# Antibody Fv variants at the surface of an HTH crp-type domain

The starting design was an antibody Fv set against the helices, strands and loops of an HTH crp-type domain-containing protein from a Gemmatimonadota bacterium.

Target: MSRRLRRVDEKVGSLVLLDVNGRVAQLLLDLADEAGSDKITRRLTHHTIAQMIGSSRETVSRTMRELVDRGYIEISRREILIRDRAALEASAGRS

Starting design: VH: QVQLVQSGAEVKKPGESVKVSCKASGYTFTDYLLHWVRQAPGQGLEWMGWISARTGNTQYNEKFKGRVTITADKSTSTAYMELSSLRSEDTAVYYCARAGRGLAYWGQGTTVTVSS VL: DIQMTQSPSSLSASVGDRVTITCKASQNDMIEVAWYQQKPGKAPKLLISSDNKLHSGVPSRFSGSGSGTDFTLTISSLQPEDFATYFCQQIVYTPSTFGQGTKVEIK

Modelled complex:
Amino acid sequence: MSRRLRRVDEKVGSLVLLDVNGRVAQLLLDLADEAGSDKITRRLTHHTIAQMIGSSRETVSRTMRELVDRGYIEISRREILIRDRAALEASAGRS
Amino acid sequence: QVQLVQSGAEVKKPGESVKVSCKASGYTFTDYLLHWVRQAPGQGLEWMGWISARTGNTQYNEKFKGRVTITADKSTSTAYMELSSLRSEDTAVYYCARAGRGLAYWGQGTTVTVSS
Amino acid sequence: DIQMTQSPSSLSASVGDRVTITCKASQNDMIEVAWYQQKPGKAPKLLISSDNKLHSGVPSRFSGSGSGTDFTLTISSLQPEDFATYFCQQIVYTPSTFGQGTKVEIK
Repeated sequence: MSRRLRRVDEKVGSLVLLDVNGRVAQLLLDLADEAGSDKITRRLTHHTIAQMIGSSRETVSRTMRELVDRGYIEISRREILIRDRAALEASAGRS
Repeated sequence: QVQLVQSGAEVKKPGESVKVSCKASGYTFTDYLLHWVRQAPGQGLEWMGWISARTGNTQYNEKFKGRVTITADKSTSTAYMELSSLRSEDTAVYYCARAGRGLAYWGQGTTVTVSS
Repeated sequence: DIQMTQSPSSLSASVGDRVTITCKASQNDMIEVAWYQQKPGKAPKLLISSDNKLHSGVPSRFSGSGSGTDFTLTISSLQPEDFATYFCQQIVYTPSTFGQGTKVEIK
């Protein structure tokens, strides 16, 4: 009977970010779908997003900035605009 | 590594246009926004806009409304900023800079002088 | 638009001094700030991102702090190569905006 060796997953910072990236991306897509628009006008703080996806505010802030820097979303005064839905869907593990 | 190489200095007259190029290398051109920032002599930094080479989406500083056009050519990994209806106050150094945890990578700058 | 106000606009300091530059956002509690160093004739160089994250290759004498609307860049022991102009930038909201700059001069 062979024993299954427990594989030690090496966590690379980028893989952890992709997990949070995926959860943030999924949340934003869900909110946009709920609103029927790529414009999310609900008040969302990074703290609130962190609570909704089970992460820290700091990690969410870094993730949101990455999405902005890649041009996937745009954040203005009181709204989040999805600028590249296909890329955001890919981040969420959907294509 | 990441390099942004800009076109050379330009001398223009009021009312003319200038088009500055920014050739990117060392990263996947479509992965990050490319920003344009200018600096008048002795002045601070002024954000002009950005482009996504992936989608062609742009956003502009409203100050330049109607005068700035930012484009990108994926086949050459080159972005362009064109500023029209030039005025003497448009005399500045124009930079391209790549997004990513702040603007970590900057071109060398292109001096544009507008004089009569 | 979010205004970024830096203070002071200039300062004189000696090598070894502790230097503090502040940047205040006009409104909005969800501001993230990057800090840049610029020497004459050169493009700006990123020092700090996300308020306090030191960019690769930047000496540890540089540090950033702040939250809400108030942000600070600190140089713990000023070196000869640190005489330059420093800018903050808010990096979350469109349009992105810079502070007006702080010139650090040799005393």

All structures and effects on binding were predictions, presumably reasonable ones, and none was measured. Binder residues carry H: (heavy chain) or L: (light chain), target residues have no prefix, and numbering is sequential along each chain.

CDR-H1 and CDR-H3 met the helix bearing Asp69 and Arg70, while CDR-H2 reached Glu74, Arg83 and Asp84. The light chain touched His46, Arg65 and the strand from Glu74 to Ser76. Each variant was made from, and compared with, the best design so far, the incumbent.

## 1. H:Leu33Asn and L:Met30His

The takeaway for H:Leu33Asn with L:Met30His was a large predicted deterioration in binding. H:Leu33 had rested against Asp69, Arg70 and Gly71, forming a backbone hydrogen bond with Asp69, and L:Met30 had lain against His46. The variant could not be placed reliably. Polar side chains may have suited these packing roles poorly, but neither mutation could be blamed individually, and the starting design was retained.

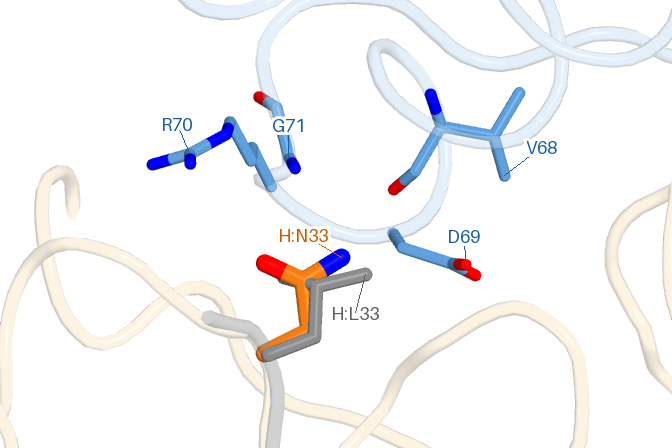
H:Leu33Asn overlaid on the earlier pose near Asp69, Arg70 and Gly71, with the old side chain gray, the new one orange and target residues blue. Each close-up shows one of several predicted models, with close polar atoms joined by dashes; a bond that most other predictions lack is treated as absent in the text.

## 2. H:Thr55Ile and L:Tyr93His

The predicted effect of H:Thr55Ile with L:Tyr93His was stronger binding. In CDR-H2, the more hydrophobic isoleucine packed against Asp84 as threonine had. In CDR-L3, the smaller histidine kept tyrosine's contact with Ile75 but not with Ser76. Elsewhere, salt bridges formed from L:Asp29 to Arg78 and from L:Lys53 to Glu58, while H:Asn57 stopped packing against Arg83. The new charge pairs may have contributed, though neither mutation could be credited alone. Both entered the incumbent.

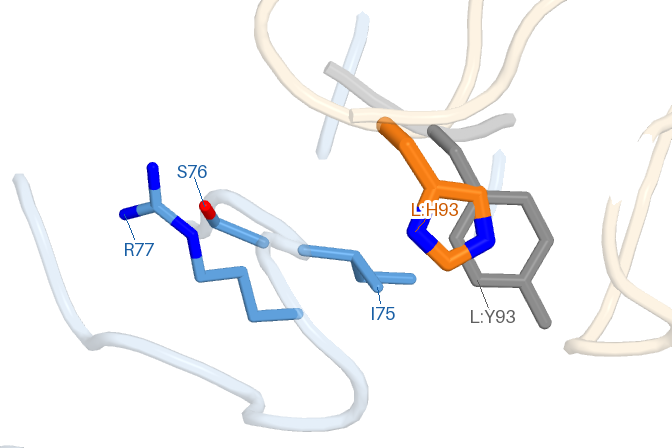
L:Tyr93His beside Ile75, Ser76 and Arg77.

## 3. H:Trp50Tyr and H:Gln59Tyr

Per the model, H:Trp50Tyr with H:Gln59Tyr probably impaired recognition. H:Tyr50 hydrogen-bonded to Glu74 and Arg83, where tryptophan had only grazed Glu74. However, H:Tyr59 merely packed against Glu74, to which glutamine had hydrogen-bonded, and the bonds from H:Asn57 to the Arg83 backbone and from L:Thr94 to Glu74 disappeared. The new bonds apparently did not repay the disruption, and the pair was discarded.

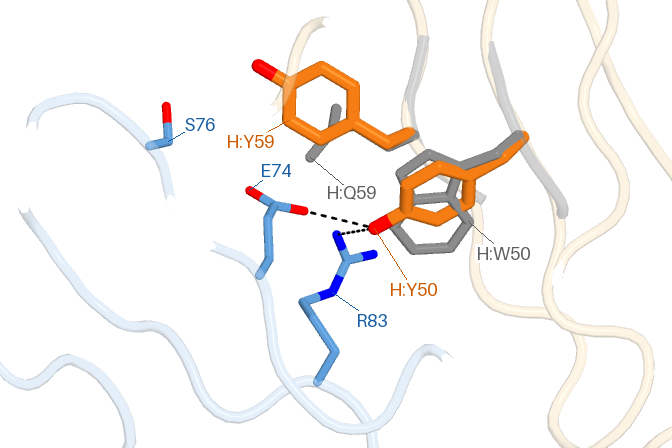
H:Trp50Tyr and H:Gln59Tyr near Glu74, Ser76 and Arg83.

## 4. H:Ser52Asn

H:Ser52Asn was expected to make binding much weaker. Serine had only brushed Arg70, and asparagine made similarly marginal contact with Arg70, Gly71 and Asp84. Meanwhile, H:Arg54 lost its packing against Ala87, and L:His93 against Ile75. The larger side chain may have crowded CDR-H2 and shifted the interface. Serine stayed.

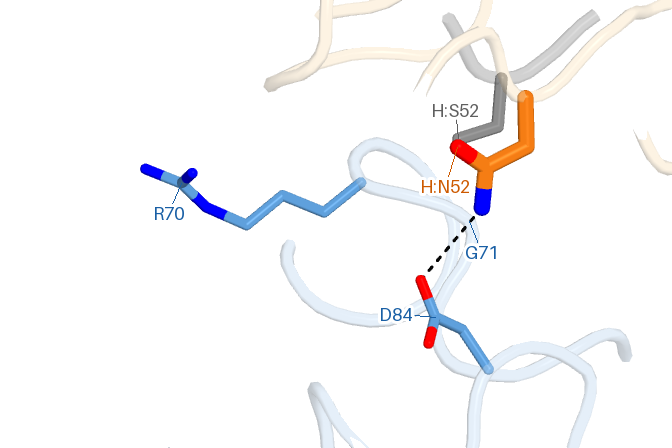
H:Ser52Asn near Arg70, Gly71 and Asp84.

## 5. H:Asn57Asp

Predicted engagement of the target by the H:Asn57Asp variant waned sharply. Asparagine had hydrogen-bonded to the Arg83 backbone, whereas the variant had no dependable pose. Aspartate is similar in shape but cannot donate a side-chain hydrogen bond, and its charge may have been repelled by Asp84. The incumbent was unchanged.

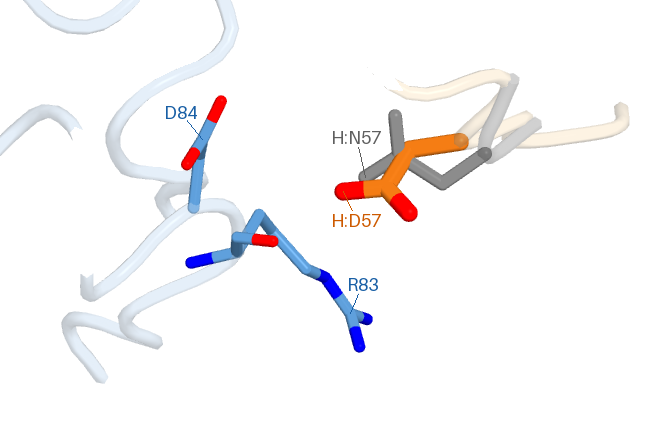
H:Asn57Asp overlaid on the earlier pose beside Arg83 and Asp84.

## 6. H:Ser52Asp

For H:Ser52Asp, the computed result was a severe deterioration in binding. No trustworthy placement emerged, although serine had made only slight contact with Arg70. Charge near Asp84 may have mattered, but neutral asparagine had also fared badly, making limited space the simpler inference. Serine was again kept.

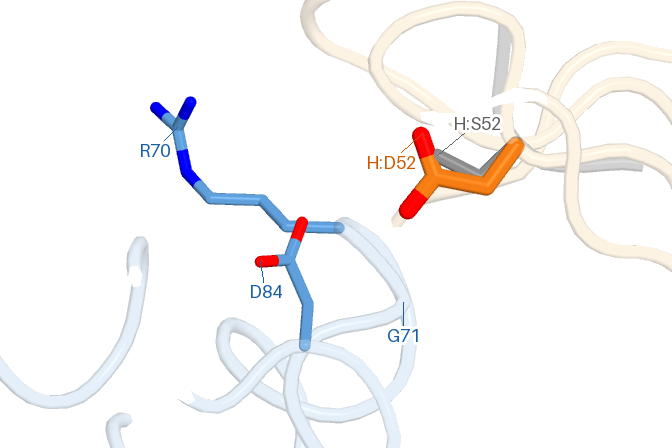
H:Ser52Asp overlaid on the earlier pose near Arg70, Gly71 and Asp84.

## 7. H:Ala99Arg

The modelled consequence of H:Ala99Arg was far weaker binding. This CDR-H3 alanine had packed against Asp69, and with arginine the position of the Fv became uncertain. Although the charge complemented Asp69, the long side chain may not have fitted a space filled by a methyl group. The mutation was dropped.

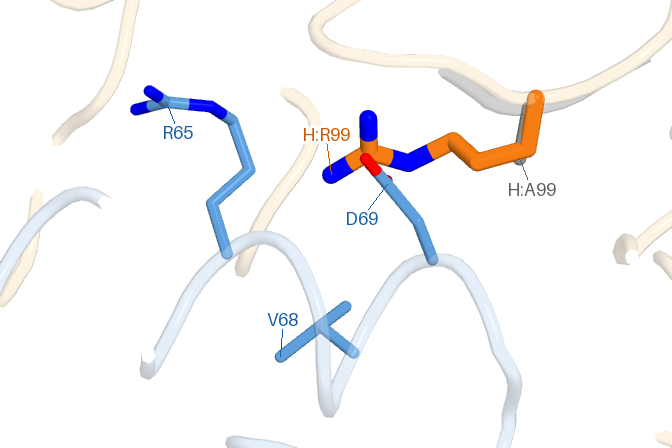
H:Ala99Arg overlaid on the earlier pose near Arg65, Val68 and Asp69.

## 8. L:Asp29Leu

According to the model, L:Asp29Leu probably impaired recognition severely. In CDR-L1, aspartate had engaged Arg78 through packing, a salt bridge and a hydrogen bond to its backbone. Leucine's side chain could supply neither polar interaction, which plausibly explained why no convincing complex was obtained. Aspartate remained.

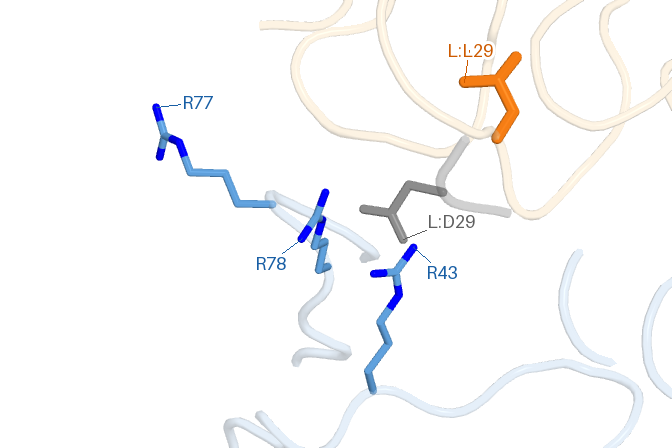
L:Asp29Leu overlaid on the earlier pose near Arg43, Arg77 and Arg78.

## 9. L:Val92Ile

L:Val92Ile was predicted to give stronger binding. Valine had packed only against Ile75, whereas isoleucine also reached Arg65 and Val68. Its extra methylene probably filled nonpolar space between the target's helix and strand. Although L:Asp29 no longer packed against Arg78, this variant became the incumbent.

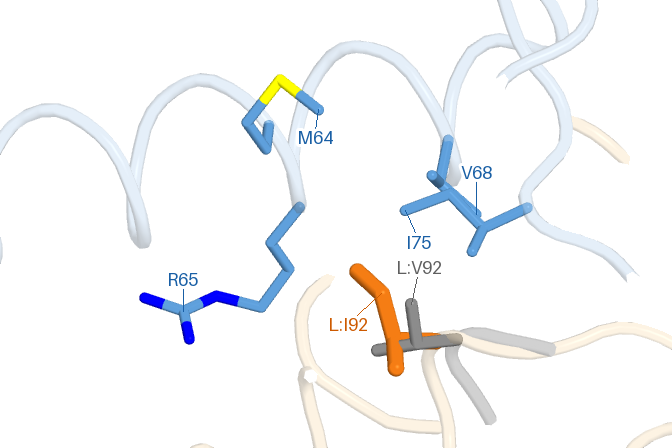
L:Val92Ile among Met64, Arg65, Val68 and Ile75.

## 10. H:Ala99Arg with L:Ile92 in place

Modelled engagement fell steeply when H:Ala99Arg was introduced into the new incumbent. This time arginine kept alanine's packing against Asp69 and added a salt bridge to it. However, H:Tyr32 lost its hydrogen bonds to Glu66 and Arg70 and its packing against Asp69. Both results at this position suggested excessive bulk, here at the expense of a neighbor's contacts. Alanine was retained.

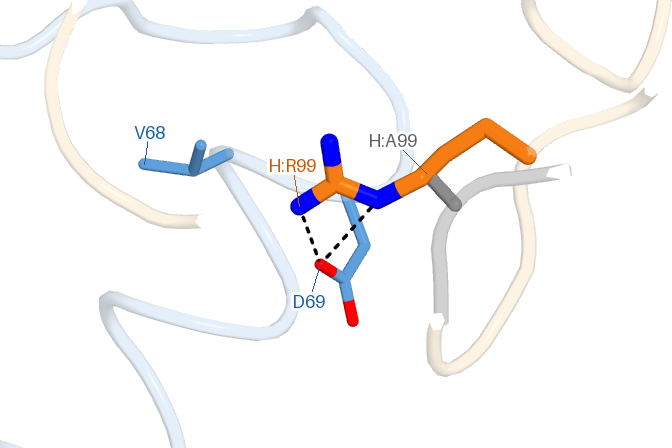
H:Ala99Arg beside Val68 and Asp69.

## 11. L:Asp29Glu

The takeaway for L:Asp29Glu was that predicted binding held steady. In this incumbent, aspartate made only glancing contact with Arg43 and Arg78. The longer glutamate formed a salt bridge with Arg78, and the H:Asp31 backbone gained a hydrogen bond to Arg70, without evident net benefit. Set beside the leucine result, this suggested that an acidic character mattered more than a particular salt bridge. The incumbent stood.

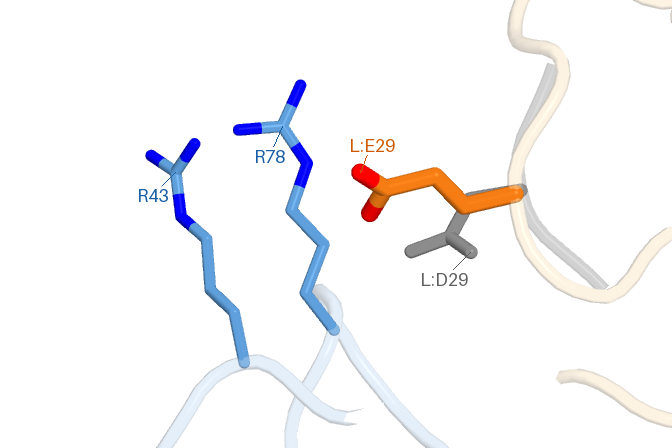
L:Asp29Glu near Arg43 and Arg78.

## 12. L:Thr94His

The computed effect of L:Thr94His was weaker binding. Histidine preserved threonine's hydrogen bond and packing with Glu74 and its backbone pairing with Ile75, but the backbone bond to Ser76 was lost. The ring may have loosened the fit of CDR-L3 along the strand. H:Arg101 also moved away from the like-charged Arg65, evidently without compensating. Threonine was kept.

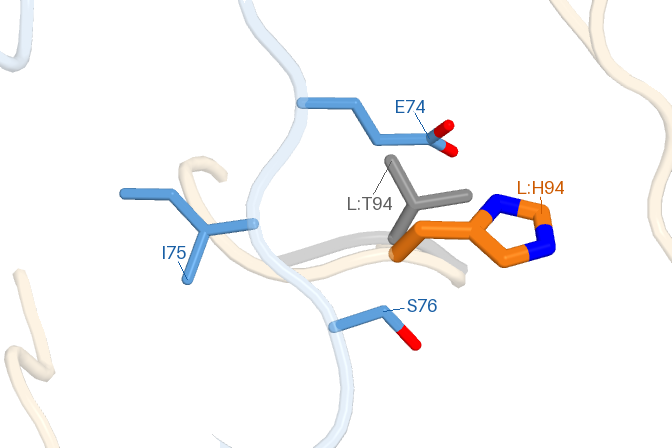
L:Thr94His alongside Glu74, Ile75 and Ser76.

## 13. L:Ile91Val and L:Ile92Val

Per the model, L:Ile91Val with L:Ile92Val probably impaired recognition greatly. Position 91 went from lightly touching Arg65 and Val68 to having no stable contact, while position 92 lost both residues and kept only Ile75. H:Gln59 also stopped packing against Glu74, and the L:Thr94 backbone lost its bond to Ser76. Shortening both side chains probably left the patch underfilled, though their shares could not be separated. Both isoleucines stayed.

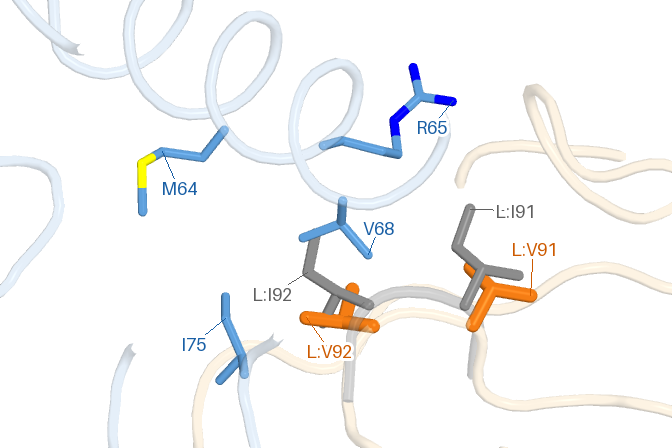
L:Ile91Val and L:Ile92Val near Met64, Arg65, Val68 and Ile75.

## 14. H:Ile55Lys

Much weaker binding was predicted for H:Ile55Lys. Lysine packed against Asp84, as isoleucine had, but formed no salt bridge. H:Leu33 lost its packing against Arg70, and H:Arg54 against Ala87, although H:Trp50 settled against Glu74 and H:Arg101 withdrew from Arg65. An added positive charge beside H:Arg54 may have unsettled the loop. The mutation was not adopted.

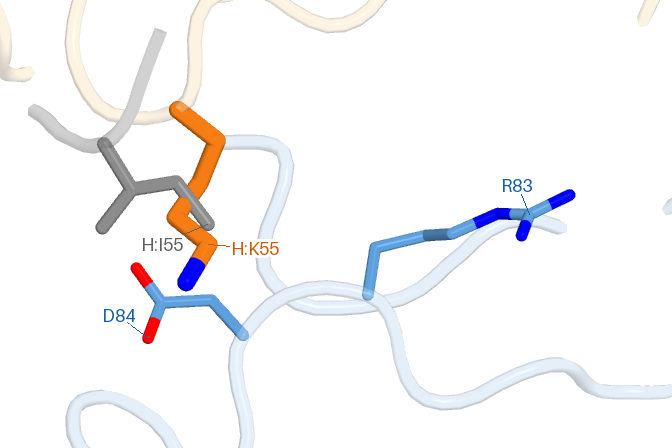
H:Ile55Lys beside Arg83 and Asp84.

## 15. H:Arg101Gly

Predicted engagement by the H:Arg101Gly variant intensified. The CDR-H3 arginine had placed its positive charge near Arg62 and Arg65, while its backbone hydrogen-bonded to Asp69. Glycine kept that bond without the charge, and L:Asp51 gained a salt bridge with Arg65. Relief of repulsion was the likely explanation, and the mutation was carried forward.

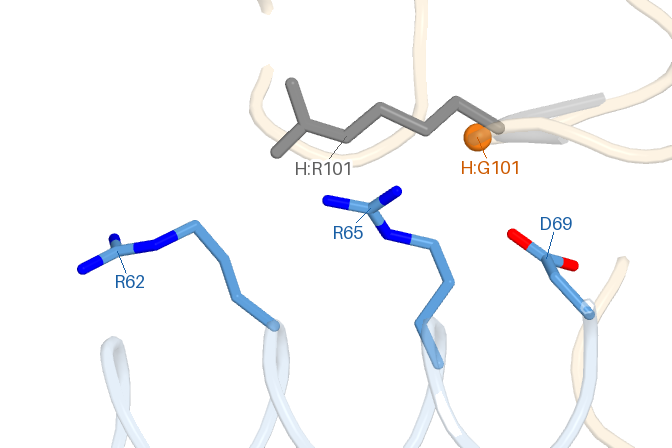
H:Arg101Gly near Arg62, Arg65 and Asp69.

## The final design and the target's preferences

The best design combined H:Thr55Ile, H:Arg101Gly, L:Val92Ile and L:Tyr93His. It was predicted to bind far better than the starting design, with a confidently modelled interface.

Final design: VH: QVQLVQSGAEVKKPGESVKVSCKASGYTFTDYLLHWVRQAPGQGLEWMGWISARIGNTQYNEKFKGRVTITADKSTSTAYMELSSLRSEDTAVYYCARAGGGLAYWGQGTTVTVSS VL: DIQMTQSPSSLSASVGDRVTITCKASQNDMIEVAWYQQKPGKAPKLLISSDNKLHSGVPSRFSGSGSGTDFTLTISSLQPEDFATYFCQQIIHTPSTFGQGTKVEIK

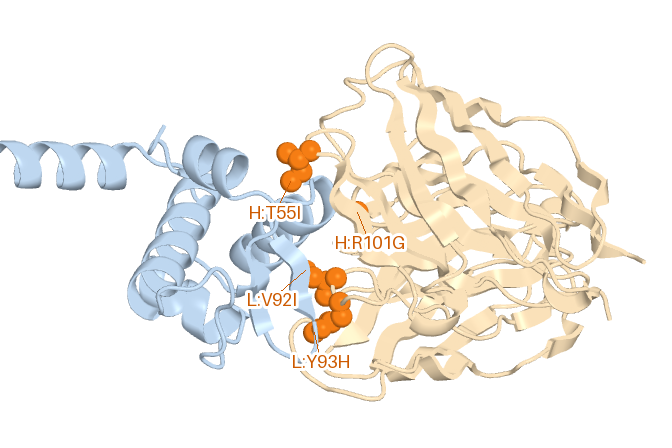
The final complex, with the target pale blue, the binder pale orange and side chains that differ from the start as orange spheres.

Around Asp69 and Arg70, the predictions favored H:Tyr32 for hydrogen bonding, H:Leu33 for packing and backbone pairing, and small residues at H:52 and H:99. Near Arg62 and Arg65, they favored glycine over arginine at H:101, with L:Asp51 supplying a complementary charge. The nonpolar patch around Ile75 suited isoleucines at L:91 and L:92, flanked by L:Met30 and L:His93, while L:Thr94 paired with the strand. Near Arg83 and Asp84, the favored arrangement was a salt bridge from H:Arg54, an uncharged H:55 and a neutral hydrogen-bond donor at H:57. Either acidic residue served at L:29.

The predictions disfavored bulk in tight positions, shortened hydrophobic side chains in CDR-L3, leucine at L:29, positive charge facing Arg62 and Arg65, and new polar contacts gained at the cost of established ones.